Reshaping a nanobody against a plasmid stabilization protein

The target is a plasmid stabilization protein from Alicyclobacillaceae, or possibly one domain of it: MIEQVLWSLESLRFLQSITSSHFTPDETSIYRRNLMNEIEQKIIVLGTSMPSKEEQYLGTYRVVVDRHKVYYSLDPLGTVAYIESIKHMRMQ

The starting binder is a nanobody of 116 residues: EVQLVESGGGQVETGGSLRLSCQASGSTFEDFYVAWFRQRPGKEREFVATISVIFGEATYGSSVKGRFTISRDNAKSTVYLQMNSLKPEDTAVYYCYAHRFGIDSWGQGTQVTVSS

Folding the sequences together gives this model.
Amino acid sequence: MIEQVLWSLESLRFLQSITSSHFTPDETSIYRRNLMNEIEQKIIVLGTSMPSKEEQYLGTYRVVVDRHKVYYSLDPLGTVAYIESIKHMRMQ
Amino acid sequence: EVQLVESGGGQVETGGSLRLSCQASGSTFEDFYVAWFRQRPGKEREFVATISVIFGEATYGSSVKGRFTISRDNAKSTVYLQMNSLKPEDTAVYYCYAHRFGIDSWGQGTQVTVSS
């Protein structure tokens, strides 16, 4: 059972790049925190149920949260999830 | 491949402090997630602490939060675990772990014993 979710620098930089001309810095910060929480909860719930199908991400798992694709791996004990990549869905 | 060697384990009294080190060799260390796990007597191996790949943001298991501090020195390819306010329940073999997509490595473990 996944107990912890870890963020790479690249995934954190992605979150910090989220901005909007319509939101204050405080509102943007709340959105980022909520997005992180939703990603972590979905990873914990889904675990290994959604293996990635893209060739460059074979061996990882994928969840989609609020138009973001999140790829992650598990440690050998299956208790820690490592976020390997996060991308915003552009089209479709 | 990365090879990991822990050191700094030993015996200490309740309330004491100990600093564990994990020296990495092989691949570029700064590209790895690094973590400490432990196995207490009669228990399954459990998560202790991890630190992000680059900026040093850390996450801790609930039982050690506020008492343990993980850090890394990429120039020395070393990760540290500063353990303060130690309790008998912290007695365990502590393992260093390094992860990058496609690569997982464990150290041999170092014993920490906290006496009453």

The site spans the target's strand residues Leu6, Tyr82 and Glu84, the start of a helix at Leu9, and loops around Tyr57 and Pro76. The nanobody meets it with its three binding loops, CDR1 to CDR3, and part of its framework. Numbering is sequential along each chain, without an antibody scheme. All structures and binding outcomes here are computed, not measured. Each candidate is made from the working design, the best so far, and compared with it.

The first candidate changes Ile54 to Pro in CDR2, where the isoleucine rests against target Leu9. The predicted result is stronger binding, and Pro54 joins the working design. Proline keeps the same contact, so the gain may come from its ring stiffening the loop.

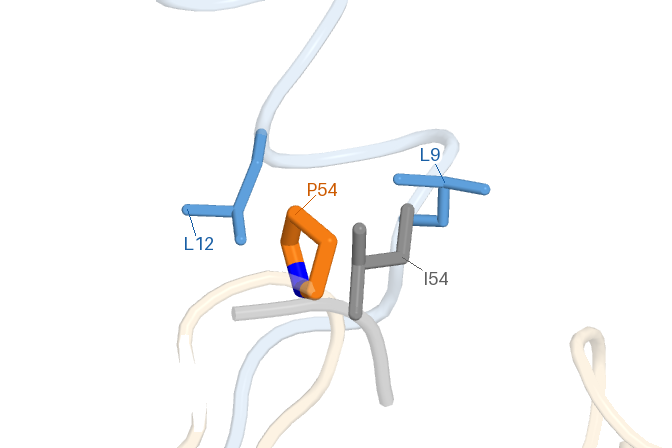
Ile54 to Pro near target Leu9 and Leu12, with the old side chain gray, the new one orange and target residues blue. Dashes in these pictures mark polar contacts in a single prediction; the description keeps to bonds found in a majority of the models.

The next candidate combines Tyr33 to Trp with Pro54 to Ala. Tyr33, in CDR1, lies against target Leu6, Trp7, Ser8 and Tyr82 and hydrogen-bonds to the backbone of Leu6, Ser8 and Ile83, while Pro54 touches Leu9. The pair is expected to make the binder less potent, and is dropped. No reliable pose emerges, and either edit could be responsible.

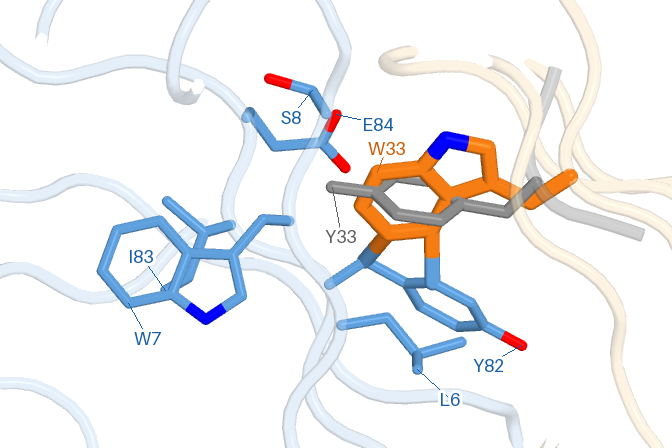
Tyr33 to Trp beside target Leu6, Trp7, Ser8 and Tyr82.

Tyr33 to Trp is then tried alone, against the same target residues. The modelled binder holds the target far less firmly, and its placement is uncertain. Tryptophan is aromatic too, but it is bulkier and lacks the hydroxyl that can reach the target backbone, so shape and hydrogen bonding may both suffer.

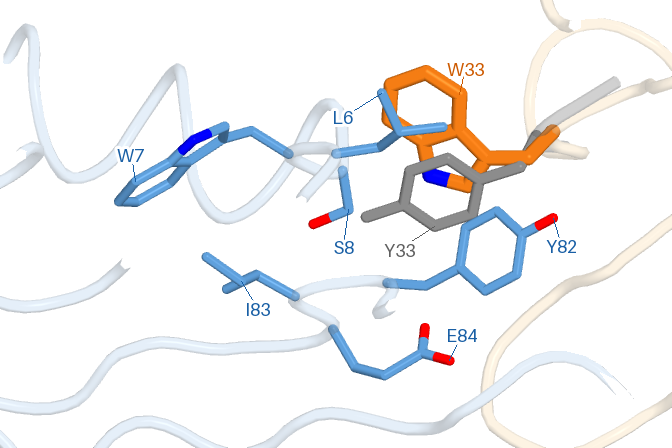
Tyr33 to Trp with target Leu6, Ser8, Tyr82 and Ile83.

Another candidate pairs Tyr33 to Val with His99 to Val. His99, in CDR3, shares target Tyr82 with Tyr33 and hydrogen-bonds to Glu84. The computed verdict is strongly destabilizing for binding, with no dependable pose. Two rings give way to short, nonpolar branches, which plausibly leaves Tyr82 poorly covered.

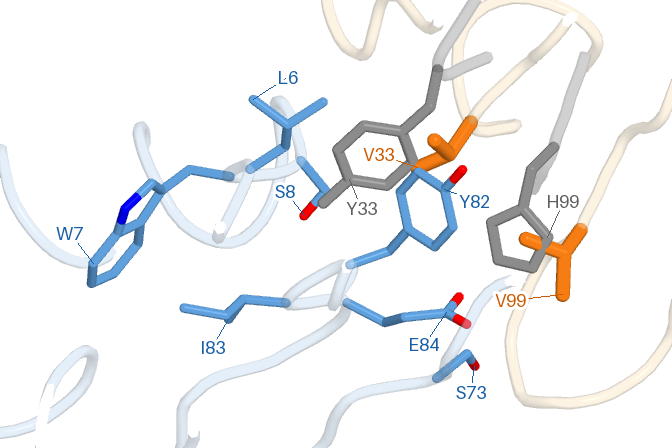
Tyr33 to Val and His99 to Val around target Leu6, Tyr82 and Glu84.

Tyr33 to Pro replaces the ring that spans target Leu6 and Tyr82. Predicted binding trails the working design by a wide margin, and the complex does not settle. Proline has little reach, donates no hydrogen bond and may distort the backbone here.

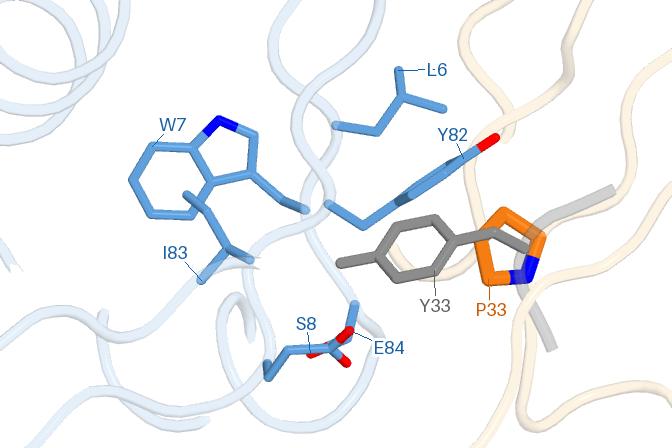
Tyr33 to Pro, overlaid on the earlier pose, near target Leu6, Ser8 and Tyr82.

Next come Val53 to Ser and His99 to Phe. Val53, in CDR2, currently touches target Leu9, and His99 contacts Tyr82 and Glu84. What follows is a large predicted enhancement, and both edits are kept. The binder shifts: Phe99 sits against target Ser73, Leu74, Tyr82 and Glu84, while Ser53 only grazes Trp7 and Leu12. In CDR1, Glu30 gains contact with target Leu9 and a salt bridge to Arg13, and Asp31 bonds to the Leu9 backbone. Tyr33 lets go of target Trp7 and Ser8. A broader hydrophobic contact at 99 and the new CDR1 bonds could explain the gain, but neither edit can claim it alone.

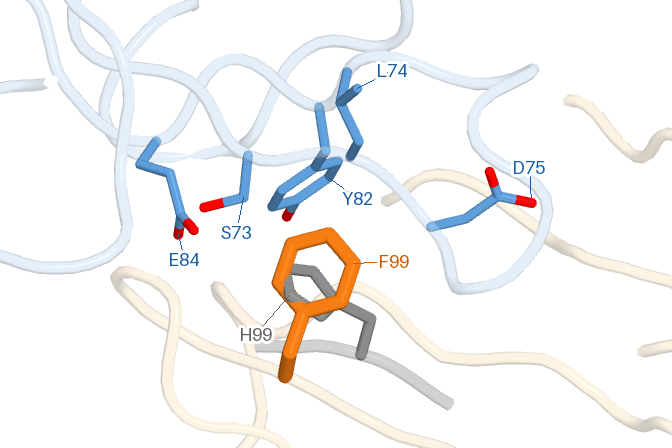
His99 to Phe among target Ser73, Leu74, Tyr82 and Glu84.

The following candidate makes Asp31 to Asn and Phe32 to Leu. Asp31 bonds to the backbone of target Leu9 and Glu10 but sits close to Glu10's like charge, and both binder residues bond to Tyr82 through their own backbones. The variant is predicted to be about equally potent and is not adopted. Asn31 removes the repulsion but loses the Leu9 bond, and Leu32 keeps its backbone bond. Binder Phe101 gains target Thr60, while Pro54 and Phe55 lose Leu9 and Leu12. These gains and losses may cancel.

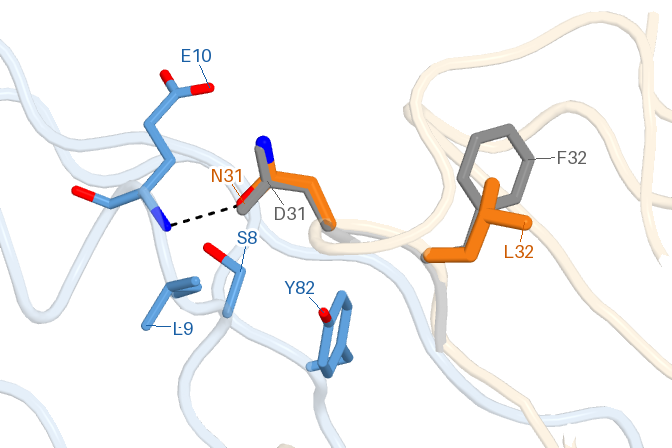
Asp31 to Asn and Phe32 to Leu near target Leu9, Glu10 and Tyr82.

Tyr33 to Glu alters a residue that now lies against target Leu6, Asp75 and Tyr82. The binder is expected to hold on far less firmly, and no clear pose is found. Glutamate gives up the ring and would bring negative charge near target Asp75, both likely costs.

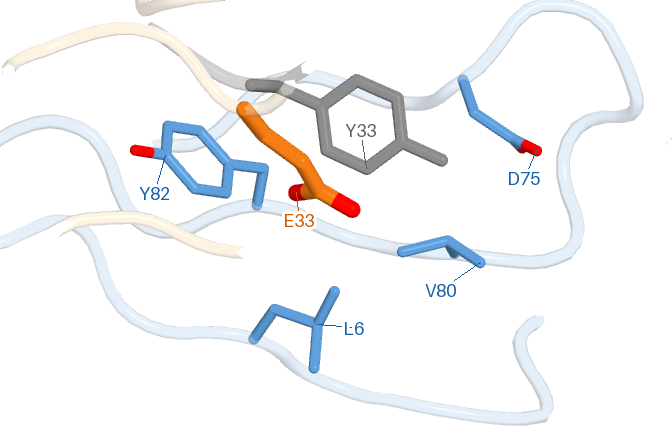
Tyr33 to Glu, overlaid on the earlier pose, near target Leu6, Asp75 and Tyr82.

Ser53 to Ile is tried with Phe99 to Val. The serine skims target Trp7 and Leu12, and the phenylalanine covers Ser73, Leu74, Tyr82 and Glu84. The computed verdict is neutral, so the working design stands. Ile53 brushes target Tyr82, Val99 keeps only Ser73, and binder Glu30 and Gly102 lose their links to Arg13 and Glu84. The contacts do not explain why these losses cost so little.

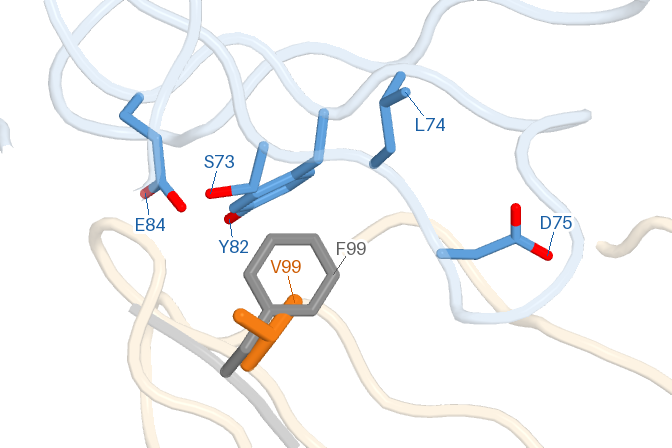
Phe99 to Val with target Ser73, Leu74, Tyr82 and Glu84.

Another CDR1 candidate joins Thr28 to Glu with Asp31 to Asn. Thr28 has no lasting contact, and Asp31 lies against target Glu10. Predicted binding surpasses the working design, and both edits are carried forward. Asn31 keeps its bonds to the target's Glu10 backbone and Tyr82 without the repulsion, and the CDR2 losses and Phe101 gain seen with Leu32 recur. Yet Glu28 puts a new negative charge near target Glu10, and Asn31 brought no gain alongside Leu32, so the source of the improvement is unclear.

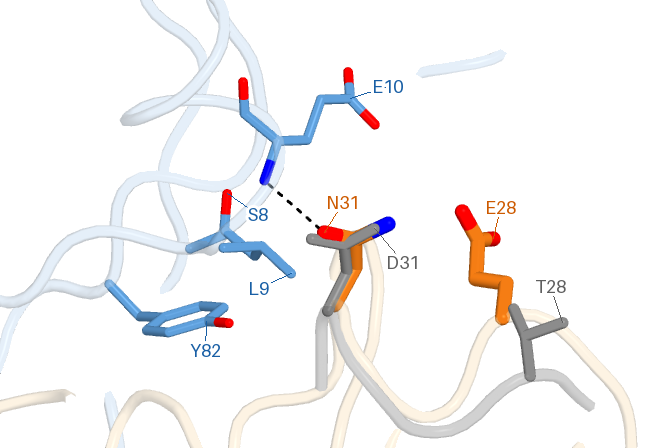
Thr28 to Glu and Asp31 to Asn near target Leu9, Glu10 and Tyr82.

Tyr33 to Asp comes with Phe99 to Met. Tyr33 now touches target Asp75 and Tyr82, and Phe99 still spans Ser73, Leu74, Tyr82 and Glu84. The prediction is severe impairment, without a trustworthy pose. Given the earlier edits at 33, losing the tyrosine is the likelier cause.

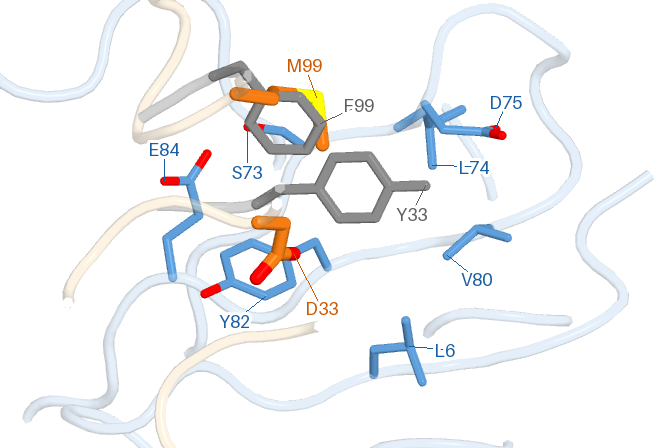
Tyr33 to Asp and Phe99 to Met, overlaid on the earlier pose, near target Leu74, Asp75 and Tyr82.

Tyr33 to Asn is paired with Arg100 to Ser. Beside the tyrosine's patch, Arg100 in CDR3 forms salt bridges with target Glu10 and Glu84 and bonds to the Glu84 backbone. These edits are expected to leave the binder far less potent, and its position is unresolved. Asparagine cannot replace the ring, nor serine the positive charge, so both may contribute.

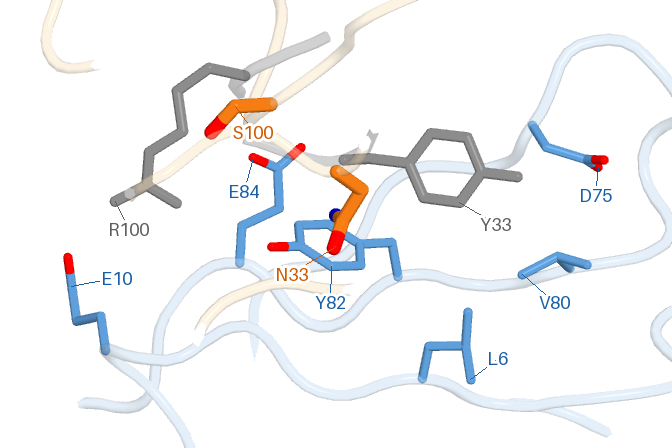
Tyr33 to Asn and Arg100 to Ser, overlaid on the earlier pose, near target Glu10, Tyr82 and Glu84.

Phe32 to Tyr and Phe99 to Met change two neighbors of target Tyr82, the first bonded to it by the backbone and the second pressed against it. The modelled binder holds about as firmly, and the edits are set aside. Tyr32 only grazes target Tyr82, and Met99 retains Ser73 and Leu74. Binder Tyr33 picks up target Leu6 and Val80, perhaps offsetting lost links to Arg13, Glu10 and Glu84. Methionine's acceptance here further implicates Asp33 in the earlier pairing.

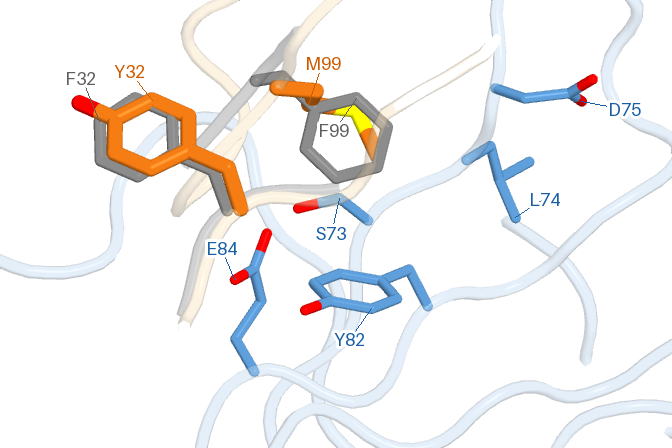
Phe32 to Tyr and Phe99 to Met around target Ser73, Leu74 and Tyr82.

Ser52 to Arg is combined with Tyr97 to Met. Ser52, in CDR2, lightly touches target Trp7 and Tyr82, and Tyr97, in CDR3, rests on Pro76. The computed verdict is strongly destabilizing, with no convincing pose. Arginine may be too large for the space, and methionine lacks a flat face for the proline ring.

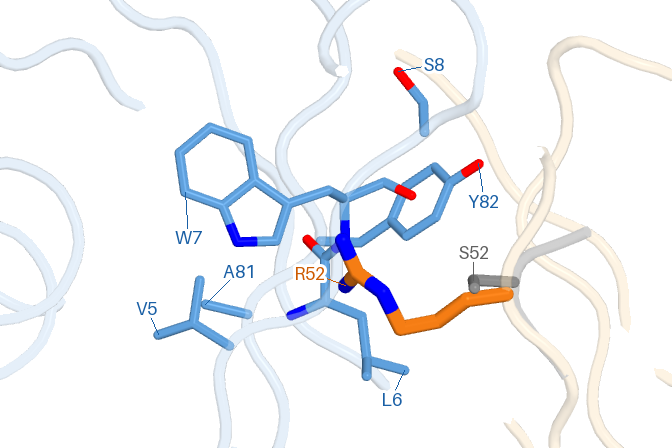
Ser52 to Arg, overlaid on the earlier pose, near target Leu6, Trp7 and Tyr82.

Glu30 to Ser accompanies Phe101 to Glu. Glu30 touches target Leu9 and pairs with Arg13, while Phe101 in CDR3 lies against Tyr57, Thr60, Glu84 and Ser85. Predicted binding falls far behind the working design, and no pose is secure. Losing the salt bridge could hurt, as could trading a ring for an acid beside target Glu84.

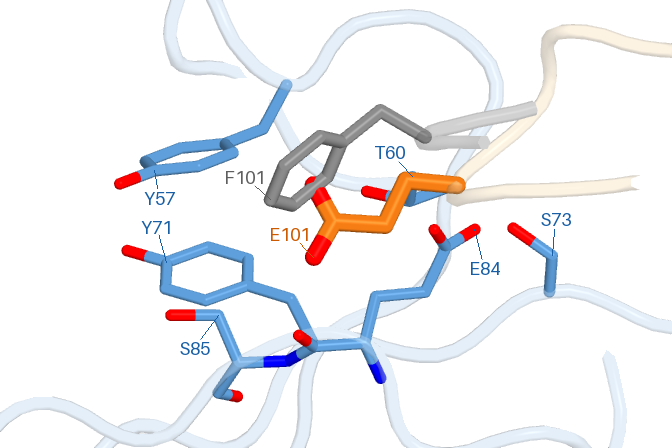
Phe101 to Glu, overlaid on the earlier pose, near target Tyr57, Thr60 and Glu84.

A further candidate makes Thr50 to Leu and Gly102 to Asp. Thr50, in CDR2, just reaches target Leu6, and the Gly102 backbone in CDR3 bonds to Ser73 and Glu84. A large impairment is predicted, again without a stable placement. Aspartate may crowd this close approach and repel target Glu84, though the leucine could also interfere.

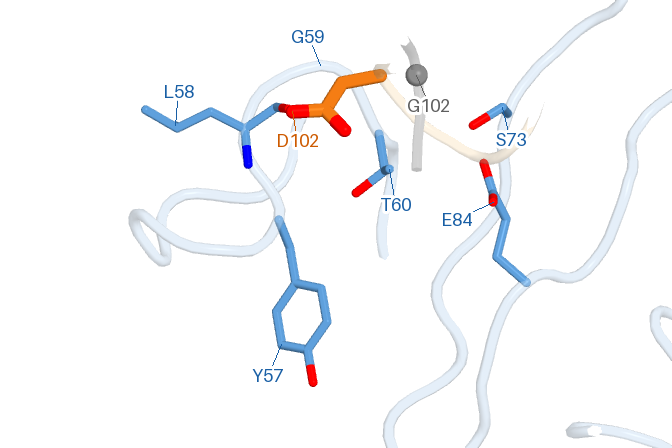
Gly102 to Asp, overlaid on the earlier pose, near target Tyr57, Ser73 and Glu84.

The best design carries Thr28 to Glu, Asp31 to Asn, Val53 to Ser, Ile54 to Pro and His99 to Phe. It has a confidently modelled interface and is predicted to bind far better than the start: EVQLVESGGGQVETGGSLRLSCQASGSEFENFYVAWFRQRPGKEREFVATISSPFGEATYGSSVKGRFTISRDNAKSTVYLQMNSLKPEDTAVYYCYAFRFGIDSWGQGTQVTVSS

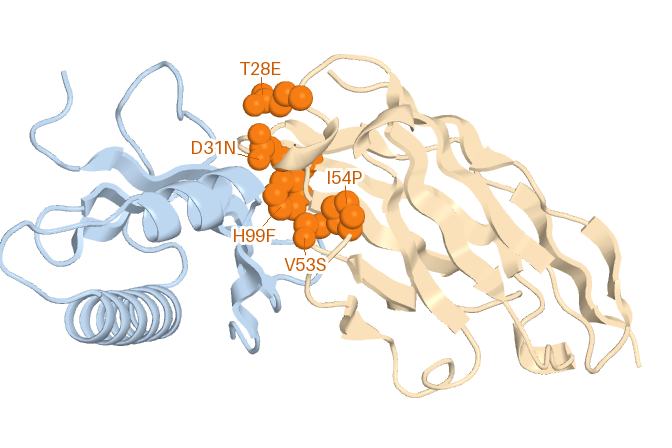
The final complex, with the target pale blue, the binder pale orange and the changed side chains as orange spheres.

Against this target, the predictions most clearly favor tyrosine at binder position 33, over target Asp75 and Tyr82. Every replacement fares worse, including tryptophan, proline and glutamate tried alone. They also favor a hydrophobic residue at 99, toward target Ser73 and Leu74: phenylalanine gives the broadest contact, though valine and methionine are tolerated in paired edits. Proline is preferred to isoleucine at 54, despite its losing direct contact later.

Around that center, the favored design has Arg100 bridging target Glu10 and Glu84, Glu30 meeting Arg13, neutral Asn31 against Glu10, aromatic rings at 97 and 101 on Pro76 and Tyr57, and Gly102 bonding through its backbone. These preferences are less certain, since they come from paired edits. The predictions argue most against losing Tyr33, and more tentatively against acids near target Asp75 or Glu84 and bulky side chains at binder positions 50 and 52.